# Changing a nanobody against Kribbella RidA

The target is the enamine deaminase RidA (YjgF/YER057c/UK114 family) from Kribbella.

Target sequence: MTIERSNPEGLHATPGYHHVTRVQADTLVYLAGQCPLQPSGELAPGGLEGQTAQVITNILTALESAGATPDQVVRTVIYVASSDRSDLSAVWDQVNASPIAAAFTTASTLLGVAQLGFPGQLVEIDVTAAL

Starting nanobody, numbered sequentially along the chain: QVQLVESGGGVVQPGRSLRLSCAASGSISSIDIIGWYRQAPGKQRELVASILIAIGRINYADSVKGRFTISRDNSKNTMYLQMNSLKPEDTAVYYCYAIDMGYRGTKYTQPETYWGQGTQVTVSS

Here is the predicted structure of the unmutated complex.
């Protein structure tokens, strides 16, 4: 398996992700969008930060169950239910200060959205890994 | 285990200030997020303010921005909520909370949330 991350000349500097992730692997692991729900199904307390903490743990749980590690992540998409750009930056900073930080060195997208699927949900993260 | 004890609540007139304190004890080195919730009579609990400790990120509910300030004193393991320009709508039980994200060390667990007992703030003439 090889995962090559690069920033070609002619593209802007990034805050940690790479513009291009090239993958040669036997297996792709797709996670469902990870939501800030506790195992009980209840929304995690603590607002955007507490919900992001729960999503980080849920990503770790799902990756571990699939035999993958954060450095094997090849694609992320972060959805934040907010029209305030500072909330997007807050989530980005939090994931990059967490055990899954390696996952966000790959090809990554960060979006503000009007709504997410669960009542009160502020954040959701899609993750794809390669083995 | 983490214990949180709030103090500083009371009855005040509109336009006045209060400072709430939250003293933390126990295994507090594992705490990643600290903050305040409130619950008014007949309403759901709402987040008031929070700090993500590792990066110093502070968040406020829109209803309190510019009036409330969250801070902490690491030497005393105490968090504060300075509440200025209080309004009757700020009447609530205020709870401090703390979250251990559960991923310090070589393995991780579920995030764990600790709550204080609550302190009443009443704003009325």
């Amino acid at each position: 398996m090889t995962i090559e991350r690069s920033n070609p000349e002619g593209l802007h500097a990034t805050p940690g992700y790479h513009h291009v992730t090239r993958v040669q692997a036997d297996t792709l692991v797709y996670l469902a969008g990870q939501c800030p729900l506790q195992p009980s199904g209840e929304l995690a307390p603590g607002g955007l930060e507490g919900q992001t903490a729960q999503v980080i743990t849920n990503i770790l749980t799902a990756l571990e169950s699939a035999g993958a590690t954060p450095d094997q992540v090849v694609r992320t998409v972060i959805y934040v239910a907010s029209s305030d750009r500072s909330d997007l930056s807050a989530v980005w900073d939090q994931v990059n200060a967490s055990p899954i930080a390696a996952a966000f060195t790959t090809a990554s997208t960060l979006l503000g959205v009007a709504q997410l699927g669960f009542p009160g949900q502020l954040v959701e993260i899609d993750v794809t890994a390669a083995l | 285990q983490v214990q949180l004890v709030e103090s500083g609540g009371g009855v005040v007139q509109p336009g006045r200030s209060l400072r709430l304190s939250c003293a933390a004890s126990g295994s507090i080195s594992s705490i990643d997020i600290i903050g305040w919730y409130r619950q008014a009579p007949g309403k759901q609990r709402e987040l008031v303010a929070s700090i993500l400790i590792a990066i110093g990120r502070i968040n406020y509910a829109d209803s309190v921005k510019g009036r409330f300030t969250i801070s902490r004193d690491n030497s005393k393991n105490t968090m504060y909520l300075q509440m200025n320009s209080l309004k009757p709508e700020d009447t609530a039980v205020y709870y401090c909370y703390a979250i251990d994200m559960g991923y310090r060390g070589t393995k991780y667990t579920q995030p764990e949330t600790y709550w204080g007992q609550g302190t009443q703030v009443t704003v009325s003439s």

All structures and outcomes here are computed predictions, and none has been tested experimentally.

## P111T

How would you describe the impact of P111T on binding? Strongly negative, by prediction. Pro111, in the binder's CDR3, rests against Gln54 and Thr57 on a target helix. With threonine, no reliable complex emerges. Proline's ring both supplies packing surface and restricts the backbone, and either may matter here. The starting sequence remains the working design.

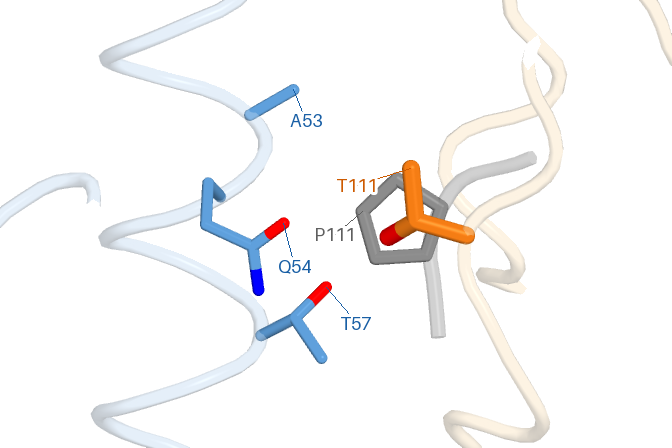
P111T laid onto the earlier pose near target Ala53, Gln54 and Thr57, with the old side chain gray, the new one orange and target residues blue. These views use one predicted model apiece and draw its polar contacts as dashes; the discussion ignores those that don't recur across predictions.

## P111G

Does P111G weaken or strengthen the binder's grip? It is predicted to weaken it greatly. Glycine removes the ring that touches target Gln54 and Thr57 and lets the backbone move freely. The binder finds no convincing placement, plausibly because it loses both packing and loop shape. Pro111 stays.

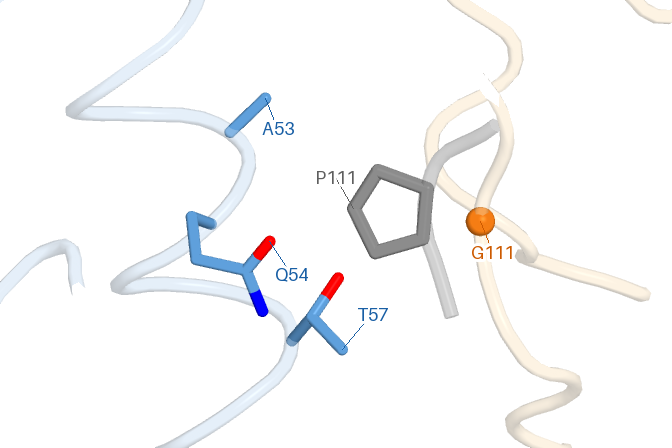
P111G beside target Ala53, Gln54 and Thr57.

## L52V

Is the L52V variant predicted to improve on the working design? Yes, it is an improvement. In CDR2, leucine lies against target Gln94, whereas the shorter valine meets Glu49. Binder Arg57 gains salt bridges to target Glu49 and Asp87, and binder Tyr103 reaches target Ala53.

There are costs: binder Tyr37 stops packing against target Gly46, while binder Ser50 and Tyr108 lose hydrogen bonds to target Glu49 and the Leu60 backbone, respectively. The smaller side chain may let the binder settle into better charge pairing. L52V is carried forward.

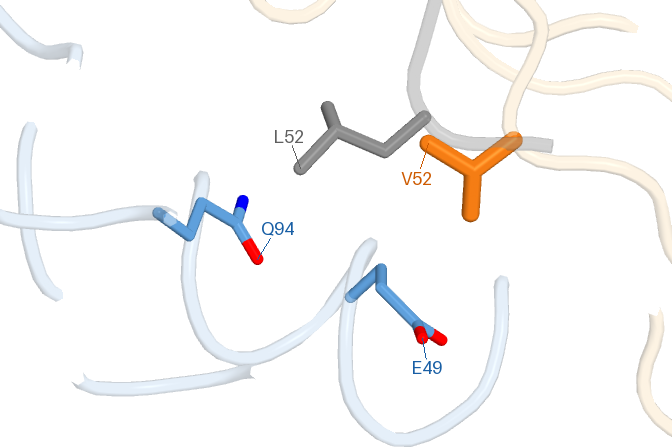
L52V with target Glu49 and Gln94.

## I33L

What does I33L do to binding? It helps, according to the prediction. Ile33, in CDR1, leans on target Glu49. Leucine keeps that contact and adds target Gly46, while binder Met101 now also touches Glu49. Leucine has the same volume but branches farther from the backbone, which may suit the shallow surface at a glycine. I33L joins the working design.

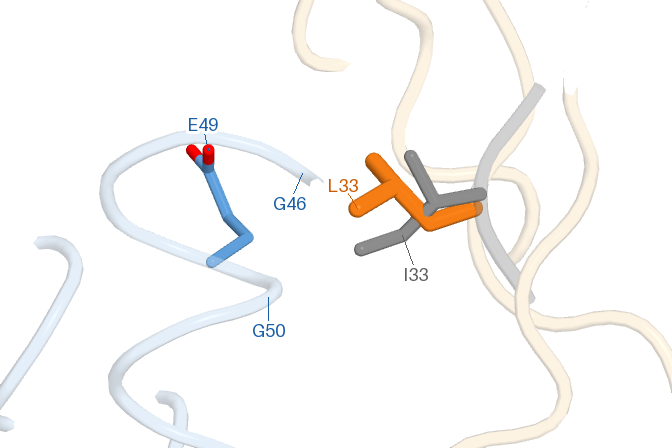
I33L near target Gly46, Glu49 and Gly50.

## Q110H

Does Q110H tighten or loosen the hold on the target? It loosens the predicted hold. Gln110, in CDR3, packs against target Pro39 and hydrogen bonds to Gln54. Histidine preserves both interactions and adds packing and a hydrogen bond with target Thr57. The contacts do not explain the decline, so a richer set of them is no guarantee of a better design. Glutamine stays.

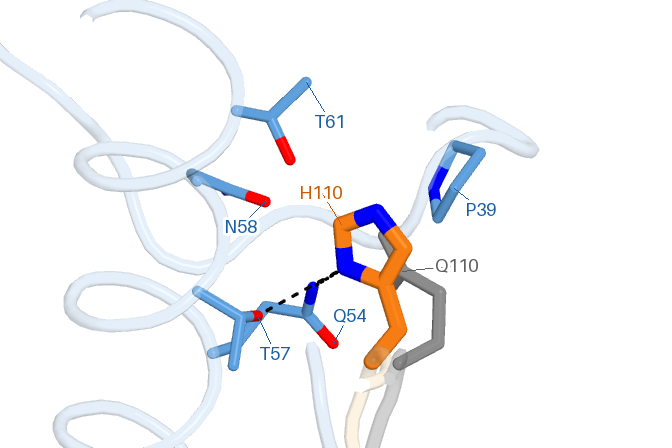
Q110H among target Pro39, Gln54, Thr57, Asn58 and Thr61.

## P111F

Would you expect P111F to improve on the working design? No, it is predicted to be a large step backward. Binder Pro111 now nestles against target Ala53, Gln54 and Thr57, and phenylalanine leaves no dependable pose. Since tiny, polar and bulky replacements all fare badly, the likely requirement is proline's particular shape and backbone constraint. We keep it.

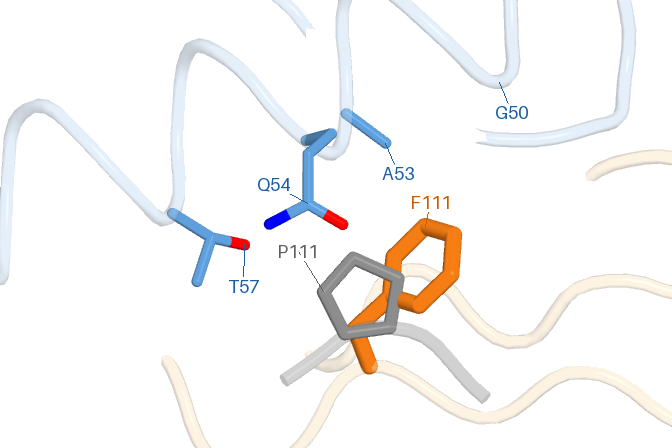
P111F beside target Gly50, Ala53, Gln54 and Thr57.

## Y97Q, Y108E and T113M

How do Y97Q, Y108E and T113M together affect binding? Very negatively, in the prediction. Of these CDR3 residues, Tyr97 covers target Gly46 and Thr113 touches Pro45. Tyr108 lies along target Thr57 and Leu60, hydrogen bonding to Glu64 and the backbone of Leu60 and Thr61.

The variant has no trustworthy pose. Putting glutamate near target Glu64 could cause repulsion, but we cannot assign blame among simultaneous changes. None is kept.

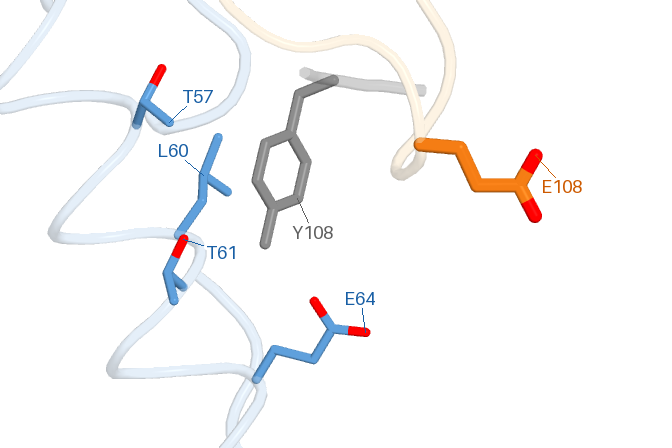
Y108E laid onto the earlier pose near target Thr57, Leu60, Thr61 and Glu64.

## L33Y

Does L33Y strengthen or weaken the grip? It sharply weakens the computed grip. Binder Leu33 fits against target Gly46 and Glu49, but with tyrosine the complex cannot be placed with confidence. A long, rigid aromatic side chain may need more room than this close approach allows. Leucine remains.

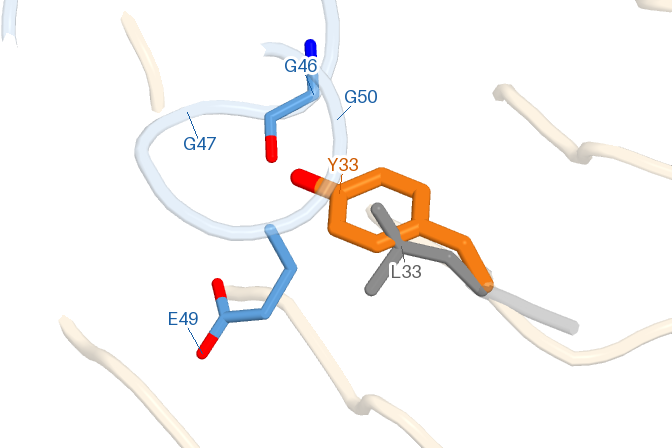
L33Y laid onto the earlier pose near target Gly46, Gly47, Glu49 and Gly50.

## R57L

Is R57L a predicted advance on the working design? No, it is a major setback. Arg57, in CDR2, forms salt bridges with target Glu49 and Asp87 and rests on Ala90. Leucine only grazes Glu49 and Ala90. Binder Met101, Pro111 and Trp115 also lose their packing on target Glu49, Ala53 and Pro45, respectively. This suggests that the charge pairing steadies the wider interface, and arginine is retained.

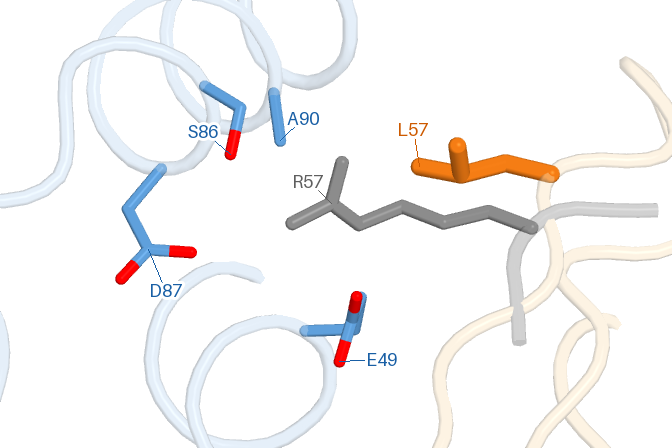
R57L with target Glu49, Ser86, Asp87 and Ala90.

## R57F

What is the effect of R57F on binding? The predicted effect is severely negative. Phenylalanine restores some of arginine's bulk, but it has no charge to offer target Glu49 and Asp87, and no credible binding pose appears. Size alone seems insufficient beside these acids. The working design is unchanged.

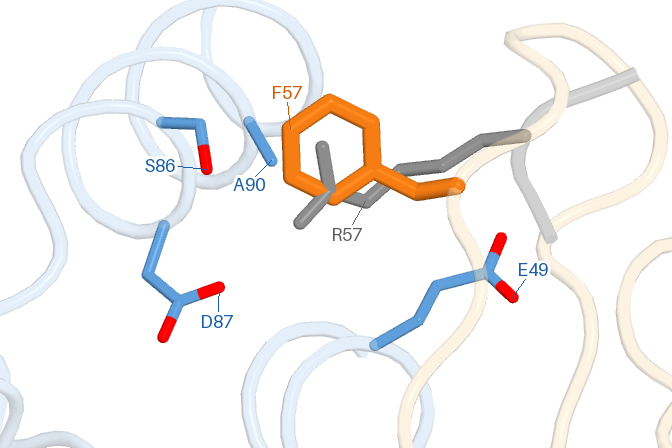
R57F near target Glu49, Ser86, Asp87 and Ala90.

## Y103E

Does Y103E loosen or tighten the binder's hold? It loosens the modelled hold considerably. Tyr103, in CDR3, spreads across target Ala53 and Ile56 on the helix and Ser98 and Pro99 in a loop. Glutamate keeps only Pro99. This largely nonpolar patch probably favors a broad ring over a carboxylate, which is costly to remove from water. Tyrosine stays.

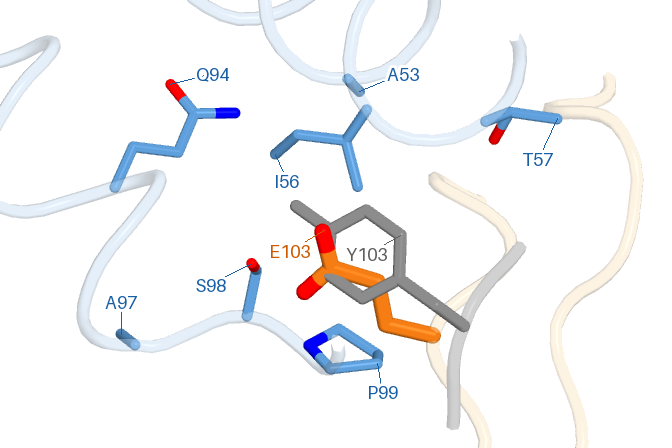
Y103E amid target residues including Ala53, Ile56, Ser98 and Pro99.

## L33F

Is the L33F variant expected to outdo the working design? No, it falls far behind in the prediction. Phenylalanine in place of the leucine against target Gly46 and Glu49 again gives no reliable pose. Because it lacks tyrosine's hydroxyl, the ring itself is the likely difficulty in both variants. Leu33 is kept.

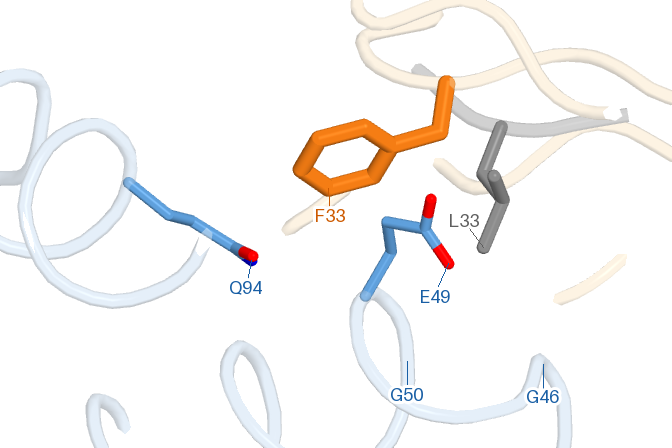
L33F near target Gly46, Glu49, Gly50 and Gln94.

## L33K, R57T and Y103N

How would you judge the impact of L33K, R57T and Y103N together? Heavily negative for predicted binding. They replace the binder's leucine at target Gly46, the arginine pairing with Glu49 and Asp87, and the ring covering Ile56 and Pro99. No convincing complex forms. Each position has already proved sensitive, but this design cannot separate their contributions, and all the changes are dropped.

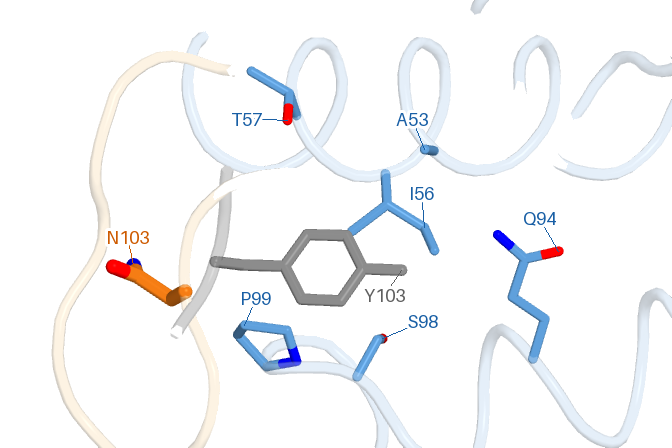
Y103N laid onto the earlier pose near target Ala53, Ile56, Ser98 and Pro99.

## T109L

Does T109L weaken or strengthen the grip? It is predicted to weaken it. At this CDR3 position, threonine and leucine alike merely brush target Thr57, so the local contacts offer no explanation. Binder Tyr103 does lose its packing on target Ala53, which may reflect a shift in the loop. The change is set aside.

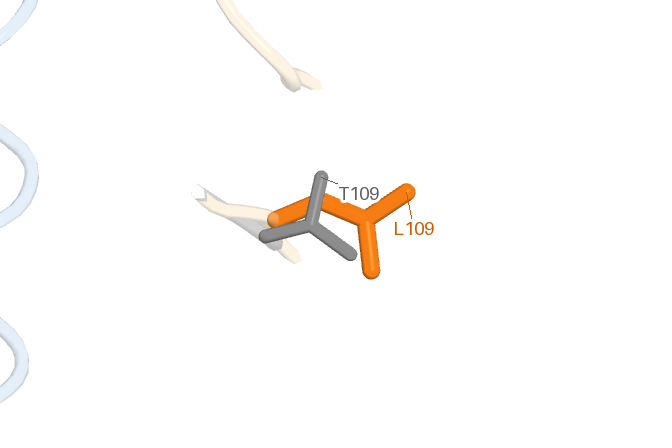
T109L, with no target residue close enough to be drawn.

## R57D

Would R57D be an improvement on the working design? No, it is computed to be far worse. Aspartate makes no lasting contact with the target, where arginine pairs with Glu49 and Asp87 and touches Ala90. It is short and probably repelled by those acids. Together with leucine and phenylalanine, it points to a need for positive charge with reach. Arg57 remains.

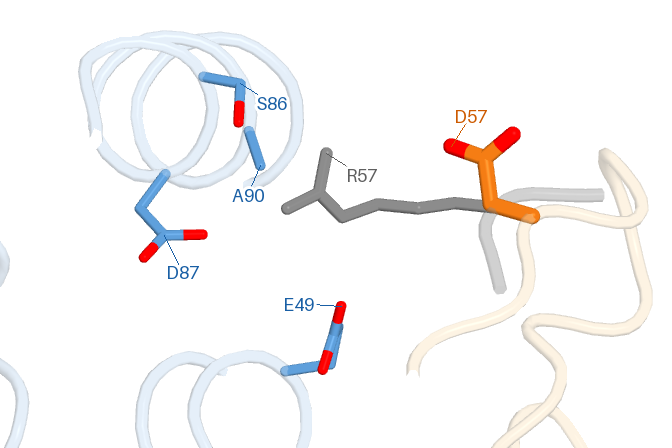
R57D with target Glu49, Ser86, Asp87 and Ala90.

## M101D

What impact does M101D have on binding? A large negative one, by prediction. Met101, in CDR3, lies against target Glu49 and Ala53, and aspartate yields no dependable placement. Trading a flexible nonpolar chain for a short acid likely sacrifices packing while bringing like charges together at Glu49. We retain methionine.

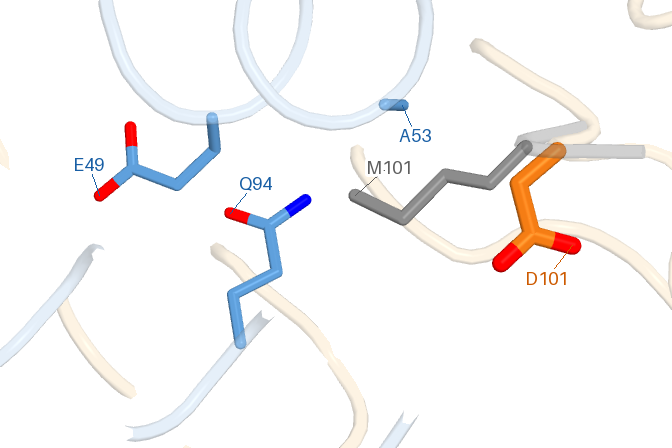
M101D laid onto the earlier pose near target Glu49, Ala53 and Gln94.

## I55T, N59R and T109Y

Do I55T, N59R and T109Y together loosen or strengthen the grip? They strengthen the predicted grip. In CDR2, Asn59 hydrogen bonds to target Glu49, whereas Arg59 forms salt bridges with Glu49 and Asp87 and packs against Leu48. Neither Ile55 nor Thr55 holds a steady contact, and Tyr109 in CDR3 only skims target Thr57, as threonine does.

Arg59 is the most plausible source of the gain, although no variant isolates it. In this complex, binder Arg57 is left packing on target Ala90, so Arg59 appears to take over the charge pairing. All three changes are carried forward.

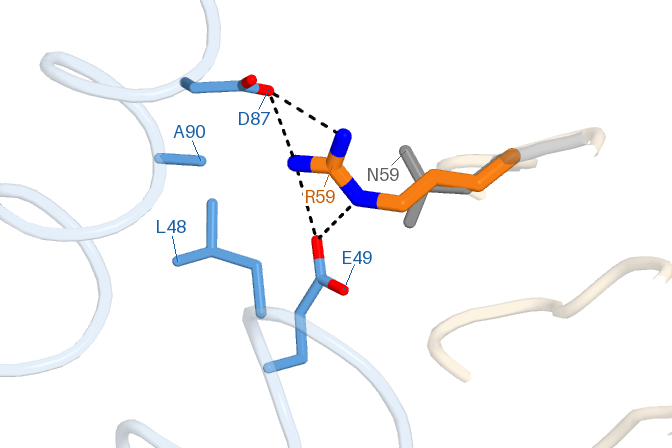
N59R with target Leu48, Glu49, Asp87 and Ala90.

## The resulting nanobody

The best design overall carries I33L, L52V, I55T, N59R and T109Y. It is predicted to be far better than the start, with a confidently modelled interface.

Final sequence: QVQLVESGGGVVQPGRSLRLSCAASGSISSIDLIGWYRQAPGKQRELVASIVIATGRIRYADSVKGRFTISRDNSKNTMYLQMNSLKPEDTAVYYCYAIDMGYRGTKYYQPETYWGQGTQVTVSS

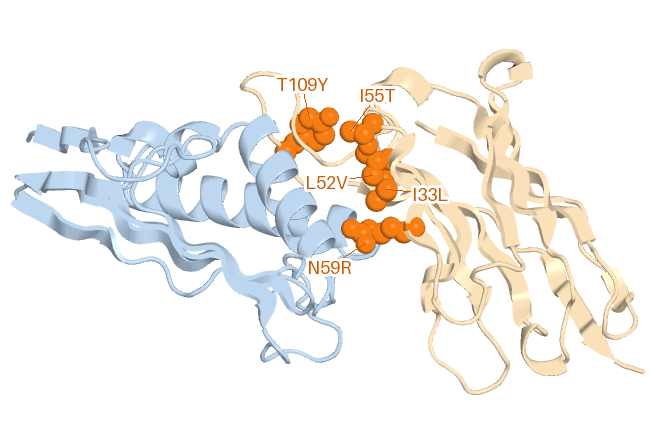
The whole final complex, with the target pale blue, the binder pale orange and side chains that differ from the start as orange spheres.

## What this target wants from a binder

The predictions favor a long, positive side chain reaching target Glu49 and Asp87, supplied by binder Arg57 earlier and Arg59 in the final design. Around Glu49 they favor modest nonpolar residues on the binder: Leu33, Val52 and Met101.

Along the target helix, the favored CDR3 has Pro111 against Ala53, Gln54 and Thr57, Gln110 bonding to Gln54, and the Tyr103 ring spanning Ile56 and Pro99. Binder Tyr108 covers target Thr57 and Leu60 and bonds to Glu64, while binder Tyr37, Tyr97, Ile99, Thr113 and Trp115 meet the target's Pro45–Gly46 loop, though none of these is tested alone.

The predictions argue against replacing binder Pro111, against aromatic rings at position 33, and against acids at 57, 101 or 103. They also disfavor histidine at 110, leucine at 109, and removing the positive charge that faces the target's acidic pair.